# Covering a Strand Surface with Helices: Side-Chain Choices in a Minibinder

## The chemical problem at this site

The target is a pathogenicity island protein from Ureibacillus sinduriensis, and the chain used here may be only one domain of it.

Target sequence: MEALEHDEMARVNGLLIGITGLLYTCSVNRNSAVYIELINNEWVAWSETYESHKRNKYIKSKTIASGSTFEYVLSKLKRYLENIKKNAFALKR

The binder was a 66-residue minibinder built from three helices.

Starting binder: SLEKLKKIVRASQRIAPLDPEDAEKELEELRSLIKSANPDEIVFFLKLIEQFPDDKKEELKKVLNQ

Predicted starting complex, target first:
């Protein structure tokens, strides 16, 4: 039941269900995505950015937040995504 | 295995926003994962890609034709 509750919370907030109870994701833009994953009994939100550099594409990742509950980490991810959207809008007129 | 399922999710997410020429490496990885997939993993993949927008879903379904 708890895993299905996490799925529903993710879906309501626009995330895809990668693996029920373990992994959720969505695109940020054409070159990045975010994830929420259960790692070693801790929830972690993290991002991947795909950067082209010369003839190679590099994947860079960073942790956005971690915590003991899915709800806490999801709330932090939502704030992160809102800040990205606000900054992108402010730069583009 | 769980690790393989995670790889399928990550490769699918990386491919969905990209033009095919920009996603060539990720497409090859996904093709390899799906070519070696058992029926349960194929069902998993199909359920996963149904969550993407229609145009992205169709791009991902092409992996099954290899």
């Amino acid at each position: 039941m708890e895993a299905l509750e996490h799925d529903e919370m993710a879906r309501v907030n626009g995330l895809l269900i990668g693996i029920t109870g373990l992994l959720y994701t969505c695109s940020v833009n054409r070159n990045s995505a975010v994830y929420i994953e259960l790692i070693n009994n801790e929830w972690v939100a993290w991002s991947e950015t795909y950067e082209s550099h010369k003839r190679n594409k590099y994947i860079k990742s960073k942790t956005i937040a971690s915590g003991s509950t899915f709800e806490y980490v999801l709330s932090k991810l939502k704030r992160y995504l809102e800040n990205i959207k606000k900054n992108a809008f402010a730069l583009k007129r | 295995s769980l690790e393989k399922l995670k790889k399928i999710v990550r490769a699918s997410q990386r491919i969905a926003p990209l033009d095919p020429e920009d996603a060539e490496k990720e497409l090859e990885e996904l093709r390899s994962l799906i070519k070696s997939a058992n029926p349960d993993e194929i069902v998993f993949f199909l359920k996963l890609i149904e969550q993407f927008p229609d145009d992205k879903k169709e791009e991902l379904k092409k992996v099954l034709n290899q």

No measured affinity supports anything below: the structures and the binding outcomes alike were computed.

The site lies mostly on strands and offers three kinds of surface. One is greasy, formed by target Leu16, Ile17, Gly18, Ile19, Leu22 and Leu23. A second is polar and aromatic, with Thr25, Ser27, Tyr35 and Tyr50. The third is charged: Glu37 and Glu48 are acidic, while Arg30 and Lys57 are basic. A binder must match all three at once.

In the starting model, helix 1 of the binder ran across much of this surface. Its Leu2, Leu5 and Val9 met the greasy patch, Gln13 hydrogen-bonded to target Thr25 and Ser27, and Lys6 and Arg14 formed salt bridges with target Glu37 and Glu48. Near the basic residues, Asp19 paired with Arg30 and Glu26 with Lys57. From the third helix and the loop after it, Phe44, Gln51 and Phe52 covered target residues 16 to 19. Each candidate below was compared with the current lead, which at first was this design.

## p.Leu5Lys

The binder with p.Leu5Lys was predicted to be a hit comparable to the current lead, which stayed in place. Leu5, in helix 1, had rested against target Ile19, and Lys5 did the same. The long carbon chain of lysine probably stood in for leucine's greasy surface. Elsewhere, the model lost the salt bridge between binder Arg14 and target Glu48, with no predicted penalty overall.

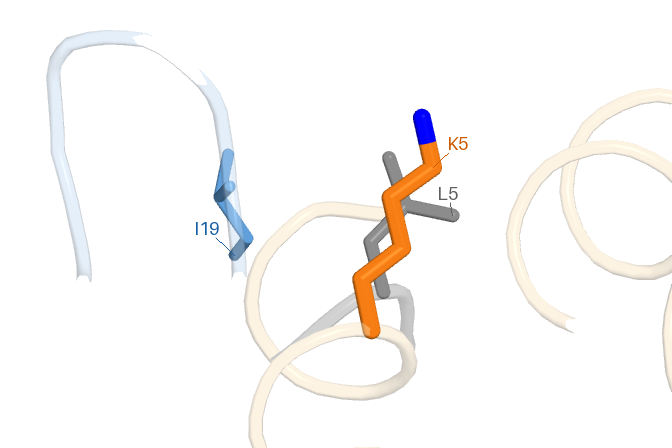
Close-up of p.Leu5Lys beside target Ile19, with the old side chain in gray, the new one in orange and the target in blue. Dashes in these pictures mark polar contacts in a single prediction; the text follows the consensus of the predictions, so the two can differ.

## p.Gln13Ala + p.Leu18Asn

Once p.Gln13Ala and p.Leu18Asn were introduced together, the predicted interaction with the target weakened, and the lead was kept. Gln13 had hydrogen-bonded to target Thr25 and Ser27 and lain against Ala33 and Tyr35. Ala13 kept only a hydrogen bond from its own backbone to Ser27. In the loop after helix 1, Leu18 had grazed target Arg30 and Asn31, whereas Asn18 made no lasting contact. Loss of the glutamine's polar side chain is a likely contributor, but the pair was not separated.

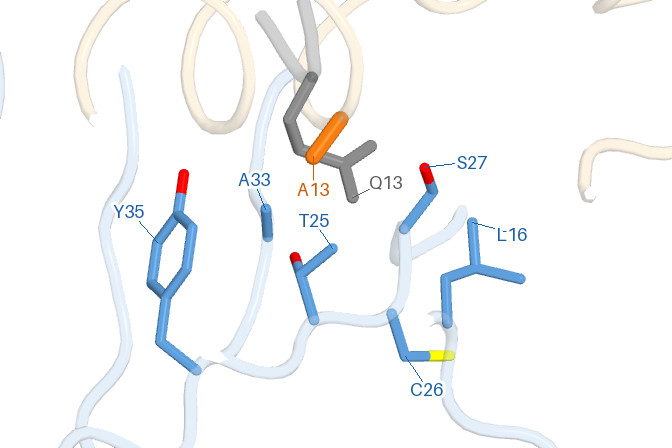
Close-up of p.Gln13Ala, with target Leu16, Thr25, Cys26, Ser27, Ala33 and Tyr35 drawn.

## p.Val9Met + p.Phe52Ile

The predicted affinity of the p.Val9Met + p.Phe52Ile variant decreased by a large margin, so the lead did not change. Val9, in helix 1, had sat against target Gly18 and Leu23, and Phe52, in the loop after helix 3, had covered Leu16. The new complex was not modelled reliably enough to read contacts for either replacement. One possibility is that the longer methionine fitted poorly beside Gly18, but the loss of the aromatic ring at position 52 could matter just as much.

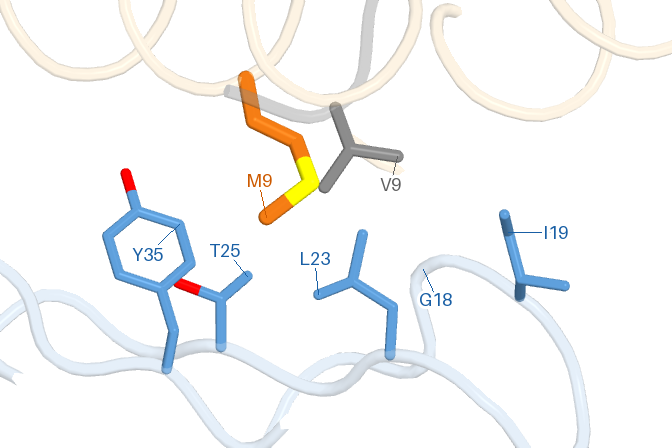
Close-up of p.Val9Met, with target Gly18, Ile19, Leu23, Thr25 and Tyr35 drawn.

## p.Leu18Gln + p.Glu26Asp

Set against the current lead, the p.Leu18Gln + p.Glu26Asp variant was predicted to bind tighter, and both mutations were carried forward. The local changes were modest. Gln18 only brushed target Arg30, much as Leu18 had. In helix 2, Asp26 kept the salt bridge that Glu26 had made with target Lys57, as expected when the acid is retained. Binder Lys6 gained contact with target Leu23 and Glu37, while Arg14 lost its salt bridge with Glu48. These contacts do not explain the gain, nor do they show which mutation earned it.

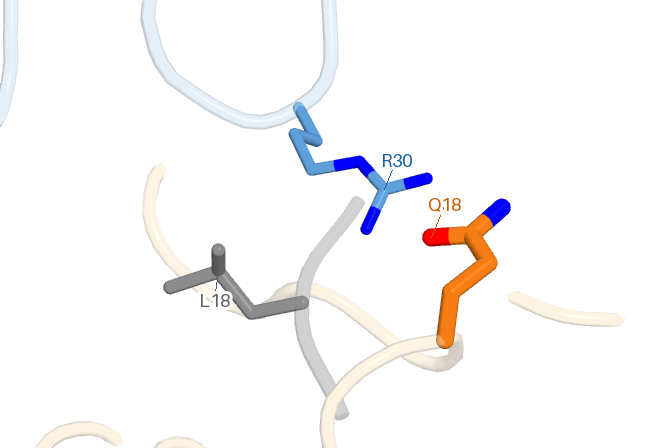
Close-up of p.Leu18Gln near target Arg30, with the old binder laid onto the new pose.

## p.Phe52Tyr

p.Phe52Tyr was predicted to be favorable for binding, and it joined the lead. Phe52 had covered target Leu16, and Tyr52 still did. The aromatic ring was therefore kept, and only a hydroxyl was added. That polar group is the likely source of the benefit, though no new contact shows how it helped. Binder Gln13 even lost its hydrogen bond to target Ser27 in this model.

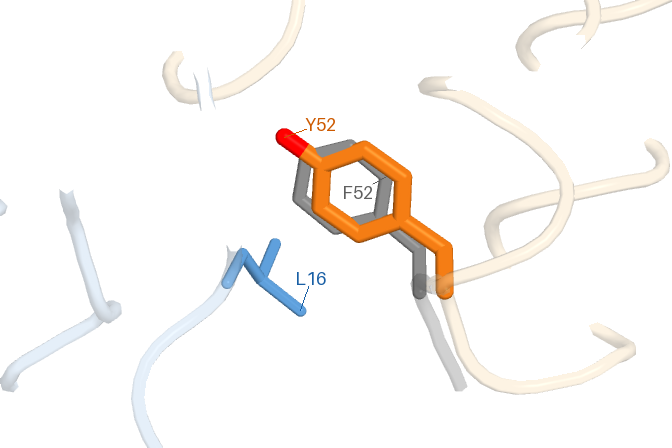
Close-up of p.Phe52Tyr beside target Leu16.

## p.Arg10Pro + p.Gln51His

Together, the p.Arg10Pro + p.Gln51His mutations were predicted to compromise affinity for the target severely, and the lead was retained. Arg10, in helix 1, had lain along target Tyr35 and Trp46 and formed a salt bridge with Glu48. Gln51, in helix 3, had touched Leu16 and Ile17, and its side chain had hydrogen-bonded to the backbone of Ile17. The model of the new complex was too uncertain to show what replaced these contacts. Proline tends to disrupt a helix, which may have contributed, but the blame cannot be divided between the two.

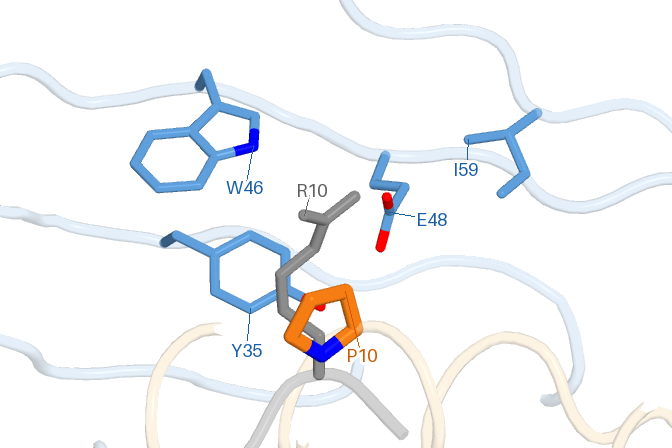
Close-up of p.Arg10Pro, with target Tyr35, Trp46, Glu48 and Ile59 drawn.

## p.Glu50Gln

The binder with p.Glu50Gln was predicted to be a hit comparable to the current lead, which stayed as it was. Glu50, in helix 3, had no lasting contact with the target, and neither did Gln50. The swap removed a negative charge but kept nearly the same size and shape. With no partner nearby, that charge probably had little to do at the interface.

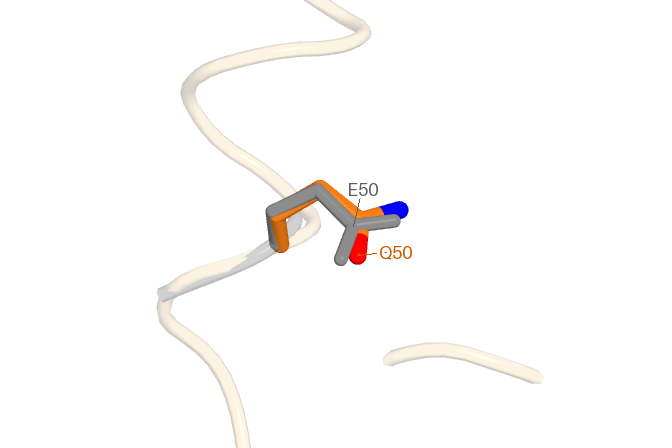
Close-up of p.Glu50Gln, where no target residue is close enough to be drawn.

## p.Gln51Leu

Once p.Gln51Leu was introduced, the predicted interaction with the target weakened greatly, and the lead was kept. Here position 51 was tested alone. Gln51 had rested against target Leu16 and Ile17 and hydrogen-bonded to the backbone of Ile17. Leu51 lost that bond and merely grazed the same two residues. Leucine is greasy, as are its neighbors, but it cannot hydrogen-bond through its side chain, which is probably why it was a poor substitute.

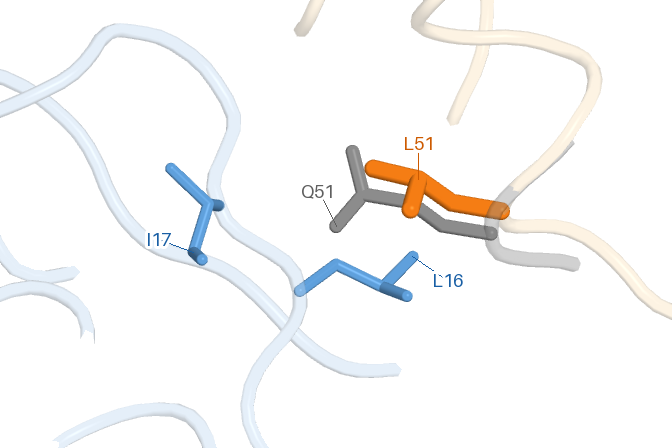
Close-up of p.Gln51Leu beside target Leu16 and Ile17.

## p.Pro17Thr

The predicted affinity of the p.Pro17Thr variant increased, and the mutation was carried forward. In the lead of that moment, Pro17, near the end of helix 1, had no lasting contact with the target. Thr17 hydrogen-bonded to target Ser27 and touched Ser27, Arg30 and Tyr50. A small side chain with a hydroxyl plausibly suits this polar spot better than proline, which has no such group. Binder Arg14 also regained its salt bridge with target Glu48, and Gln13 its hydrogen bond to Ser27, although Leu5 and Lys6 gave up some contacts.

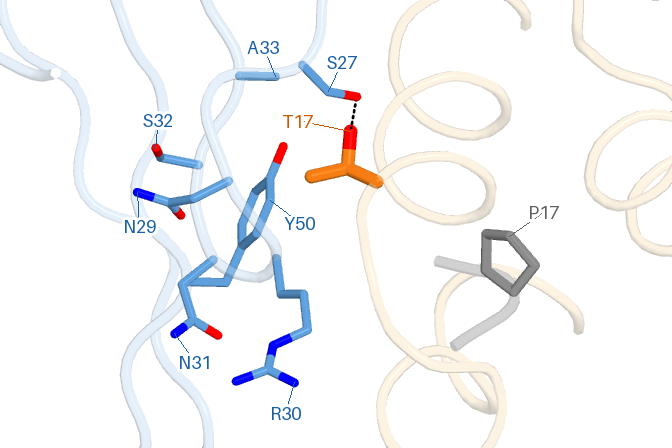
Close-up of p.Pro17Thr with the old binder laid onto the new pose, showing target Ser27, Asn29, Arg30, Asn31, Ser32, Ala33 and Tyr50.

## p.Gln51Tyr

Compared with the current lead, the p.Gln51Tyr variant was predicted to bind weaker, and the lead stood. Gln51 still had its contacts with target Leu16 and Ile17 and its hydrogen bond to the Ile17 backbone. Tyr51 kept only the contact with Ile17. Binder Phe44, also in helix 3, lost its contact with target Gly18. The larger aromatic ring seems not to have made up for the missing amide group.

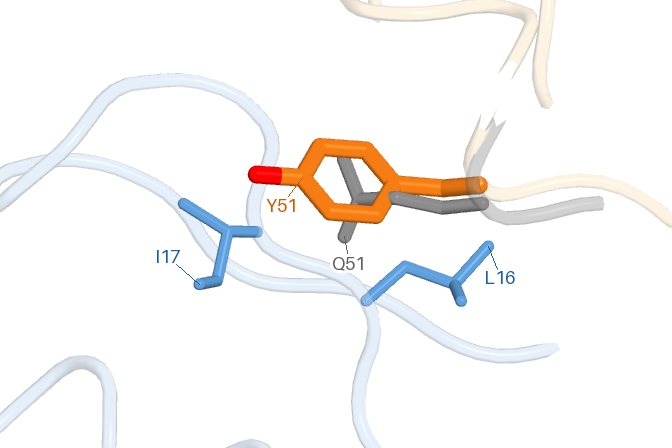
Close-up of p.Gln51Tyr beside target Leu16 and Ile17.

## p.Asp26Gln

p.Asp26Gln was predicted to be neutral for binding, and Asp26 stayed in the lead. In this lead Asp26 only skimmed target Lys57, and Gln26 lightly touched Ile59 instead. Nearby, binder Asp22 picked up a salt bridge with Lys57, while Gln18 lost its hydrogen bond to that lysine. The acid at position 26 may have been dispensable because Asp22 could still offer Lys57 a negative charge.

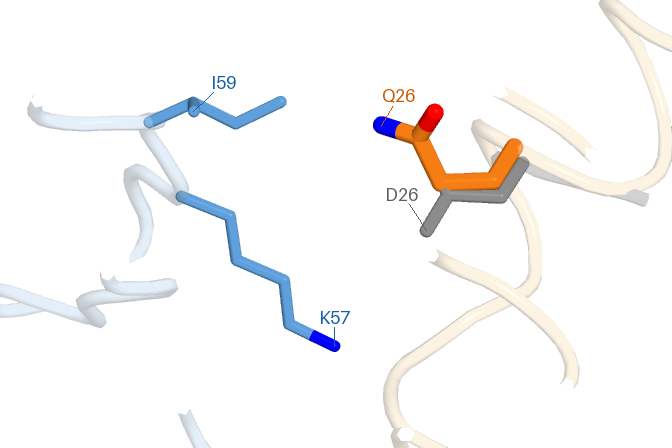
Close-up of p.Asp26Gln, with target Lys57 and Ile59 drawn.

## p.Gln18Met

The p.Gln18Met mutation was predicted to spare affinity for the target, and the lead was left unchanged. Gln18 now lay against target Tyr50 and hydrogen-bonded to Lys57. Met18 kept the first contact and lost the second. The hydrogen bond therefore probably added little, since a flexible, greasy side chain of similar length did as well.

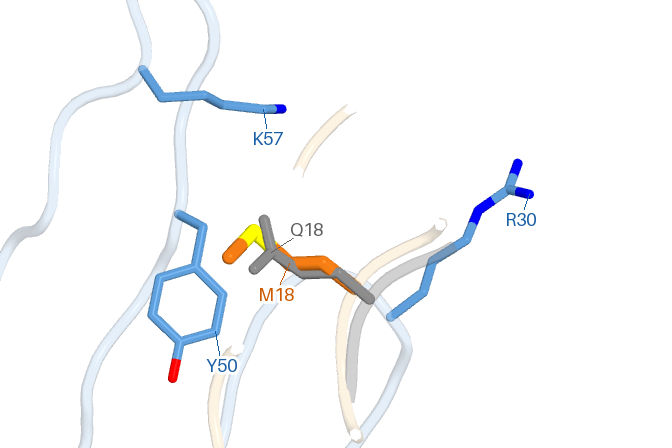
Close-up of p.Gln18Met, with target Arg30, Tyr50 and Lys57 drawn.

## p.Arg10Ser

The binder with p.Arg10Ser was predicted to be a hit comparable to the current lead, which kept its arginine. Arg10 had lain against target Tyr35 and Trp46. The much smaller Ser10 just reached Tyr35 and Glu48, and binder Arg14 lost its salt bridge with Glu48. So much lost contact might be expected to cost affinity, and the model does not explain why none was predicted to be lost.

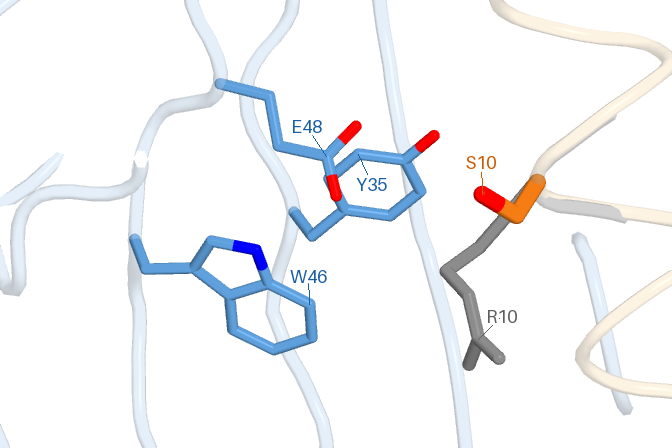
Close-up of p.Arg10Ser, with target Tyr35, Trp46 and Glu48 drawn.

## p.Asp19Glu

Once p.Asp19Glu was introduced, the predicted interaction with the target persisted unaltered, and the lead did not change. Asp19, in the loop between helices 1 and 2, had only grazed target Arg30. The longer Glu19 reached it fully and formed a salt bridge. The charges were well matched, but the gain in contact was probably offset by the cost of stripping water from both groups.

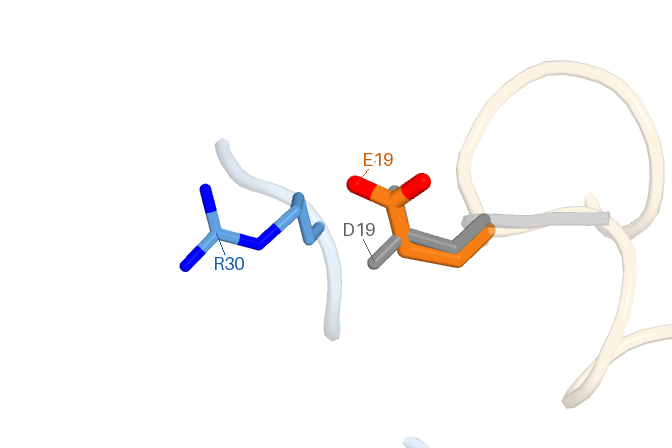
Close-up of p.Asp19Glu beside target Arg30.

## p.Arg10Lys + p.Ala23Ser

The predicted affinity of the p.Arg10Lys + p.Ala23Ser variant was maintained, and neither mutation was adopted. Lys10 kept the contacts of Arg10 with target Tyr35 and Trp46, and added Leu23 and a salt bridge with Glu37. In helix 2, Ala23 had skimmed target Lys57, while Ser23 made no lasting contact. Lysine preserves the positive charge of arginine, which probably explains why it fitted beside the acidic residues here.

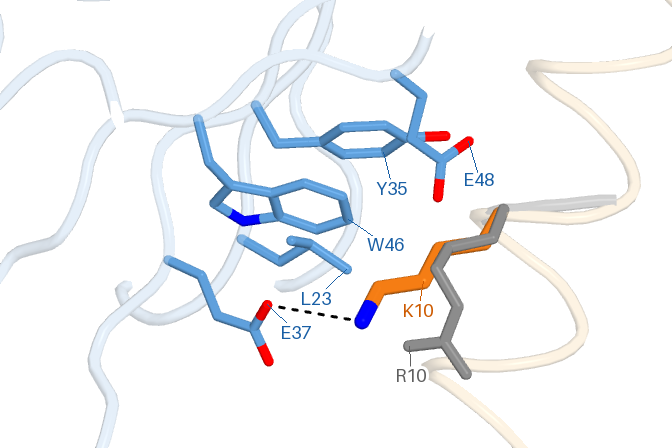
Close-up of p.Arg10Lys, with target Leu23, Tyr35, Glu37, Trp46 and Glu48 drawn.

## p.Gln13Thr + p.Thr17Ser

Measured against the current lead, the p.Gln13Thr + p.Thr17Ser variant was predicted to bind weaker, so the lead was kept. Gln13 had touched target Thr25, Cys26 and Tyr35 and hydrogen-bonded to Ser27. The shorter Thr13 held on to Tyr35 alone. Ser17 kept the hydrogen bond to Ser27, and its backbone gained one with the backbone of Asn31, but its contacts with Ser27, Arg30 and Tyr50 shrank. Both side chains became smaller, which may explain the loss, though their shares remain unknown.

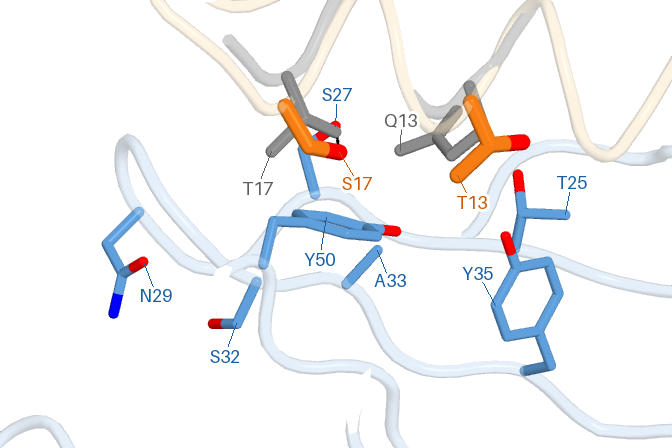
Close-up of p.Gln13Thr + p.Thr17Ser, with target Thr25, Ser27, Asn29, Ser32, Ala33, Tyr35 and Tyr50 drawn.

## p.Ala23Tyr

p.Ala23Tyr was predicted to be neutral for binding, and Ala23 remained in the lead. Ala23 had skimmed target Lys57, and Tyr23, despite its size, did no more. The added ring apparently found no target surface to cover, so bulk alone brought nothing.

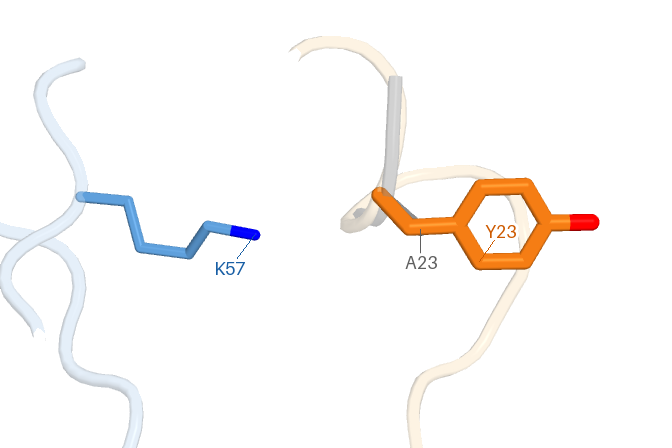
Close-up of p.Ala23Tyr beside target Lys57.

## p.Leu2Ala

The p.Leu2Ala mutation was predicted to compromise affinity for the target severely, and the lead was retained. Leu2, at the start of helix 1, had covered target Leu22. Ala2 only skimmed Ile19, Leu23 and Glu37, and the binder shifted on the target. Leu5 gained contacts with Gly18, Ile19 and Leu23, but Val9 lost Gly18 and Leu23, and Arg10 lost Tyr35. Alanine was probably too small to fill leucine's place on the greasy patch.

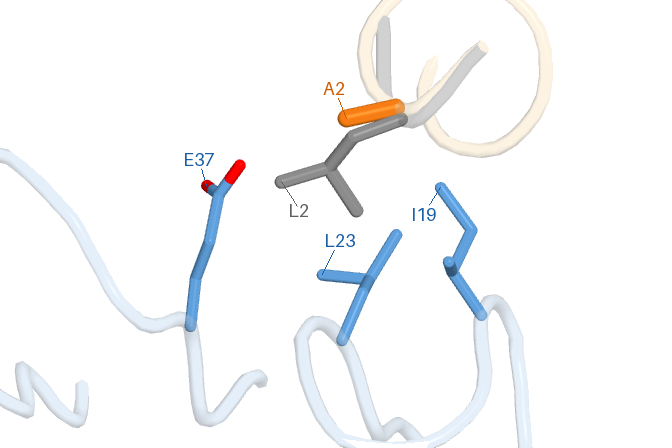
Close-up of p.Leu2Ala with the old binder laid onto the new pose, showing target Ile19, Leu23 and Glu37.

## The best design

The best design was the lead that carried p.Leu18Gln + p.Glu26Asp, p.Phe52Tyr and p.Pro17Thr. It was predicted to bind far better than the starting binder.

Final binder: SLEKLKKIVRASQRIATQDPEDAEKDLEELRSLIKSANPDEIVFFLKLIEQYPDDKKEELKKVLNQ

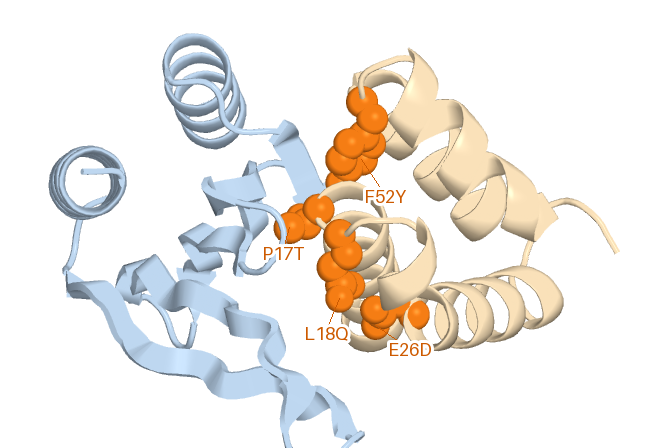
The whole final complex, with the target in pale blue, the binder in pale orange and the side chains that differ from the start as orange spheres.

## What this target wants from a binder

The predictions favor a greasy anchor at position 2, where leucine covered target Leu22 and alanine did badly. Val9 and an aromatic residue at 52 also look worth keeping, although their replacements were tested only together. At 52, tyrosine was predicted to beat phenylalanine.

Position 51 gives the clearest lesson. Glutamine combines contact with Leu16 and Ile17 with a hydrogen bond to the Ile17 backbone. Leucine and tyrosine each did worse alone, and histidine failed alongside p.Arg10Pro. A side chain that only adds grease or bulk is best avoided there.

The polar middle of the site favors threonine over proline at 17. It also seems to favor glutamine at 13, though both shorter replacements there came with a second mutation.

Other positions are more forgiving. Position 10 accepted serine and, alongside p.Ala23Ser, lysine; proline is a risk inside that helix, though it was tested only with a second change. Lysine at 5, methionine at 18, glutamate at 19, glutamine at 26 or 50, and tyrosine at 23 changed little. New contacts, even a salt bridge with Arg30, did not guarantee a predicted gain, so the anchors deserve attention first.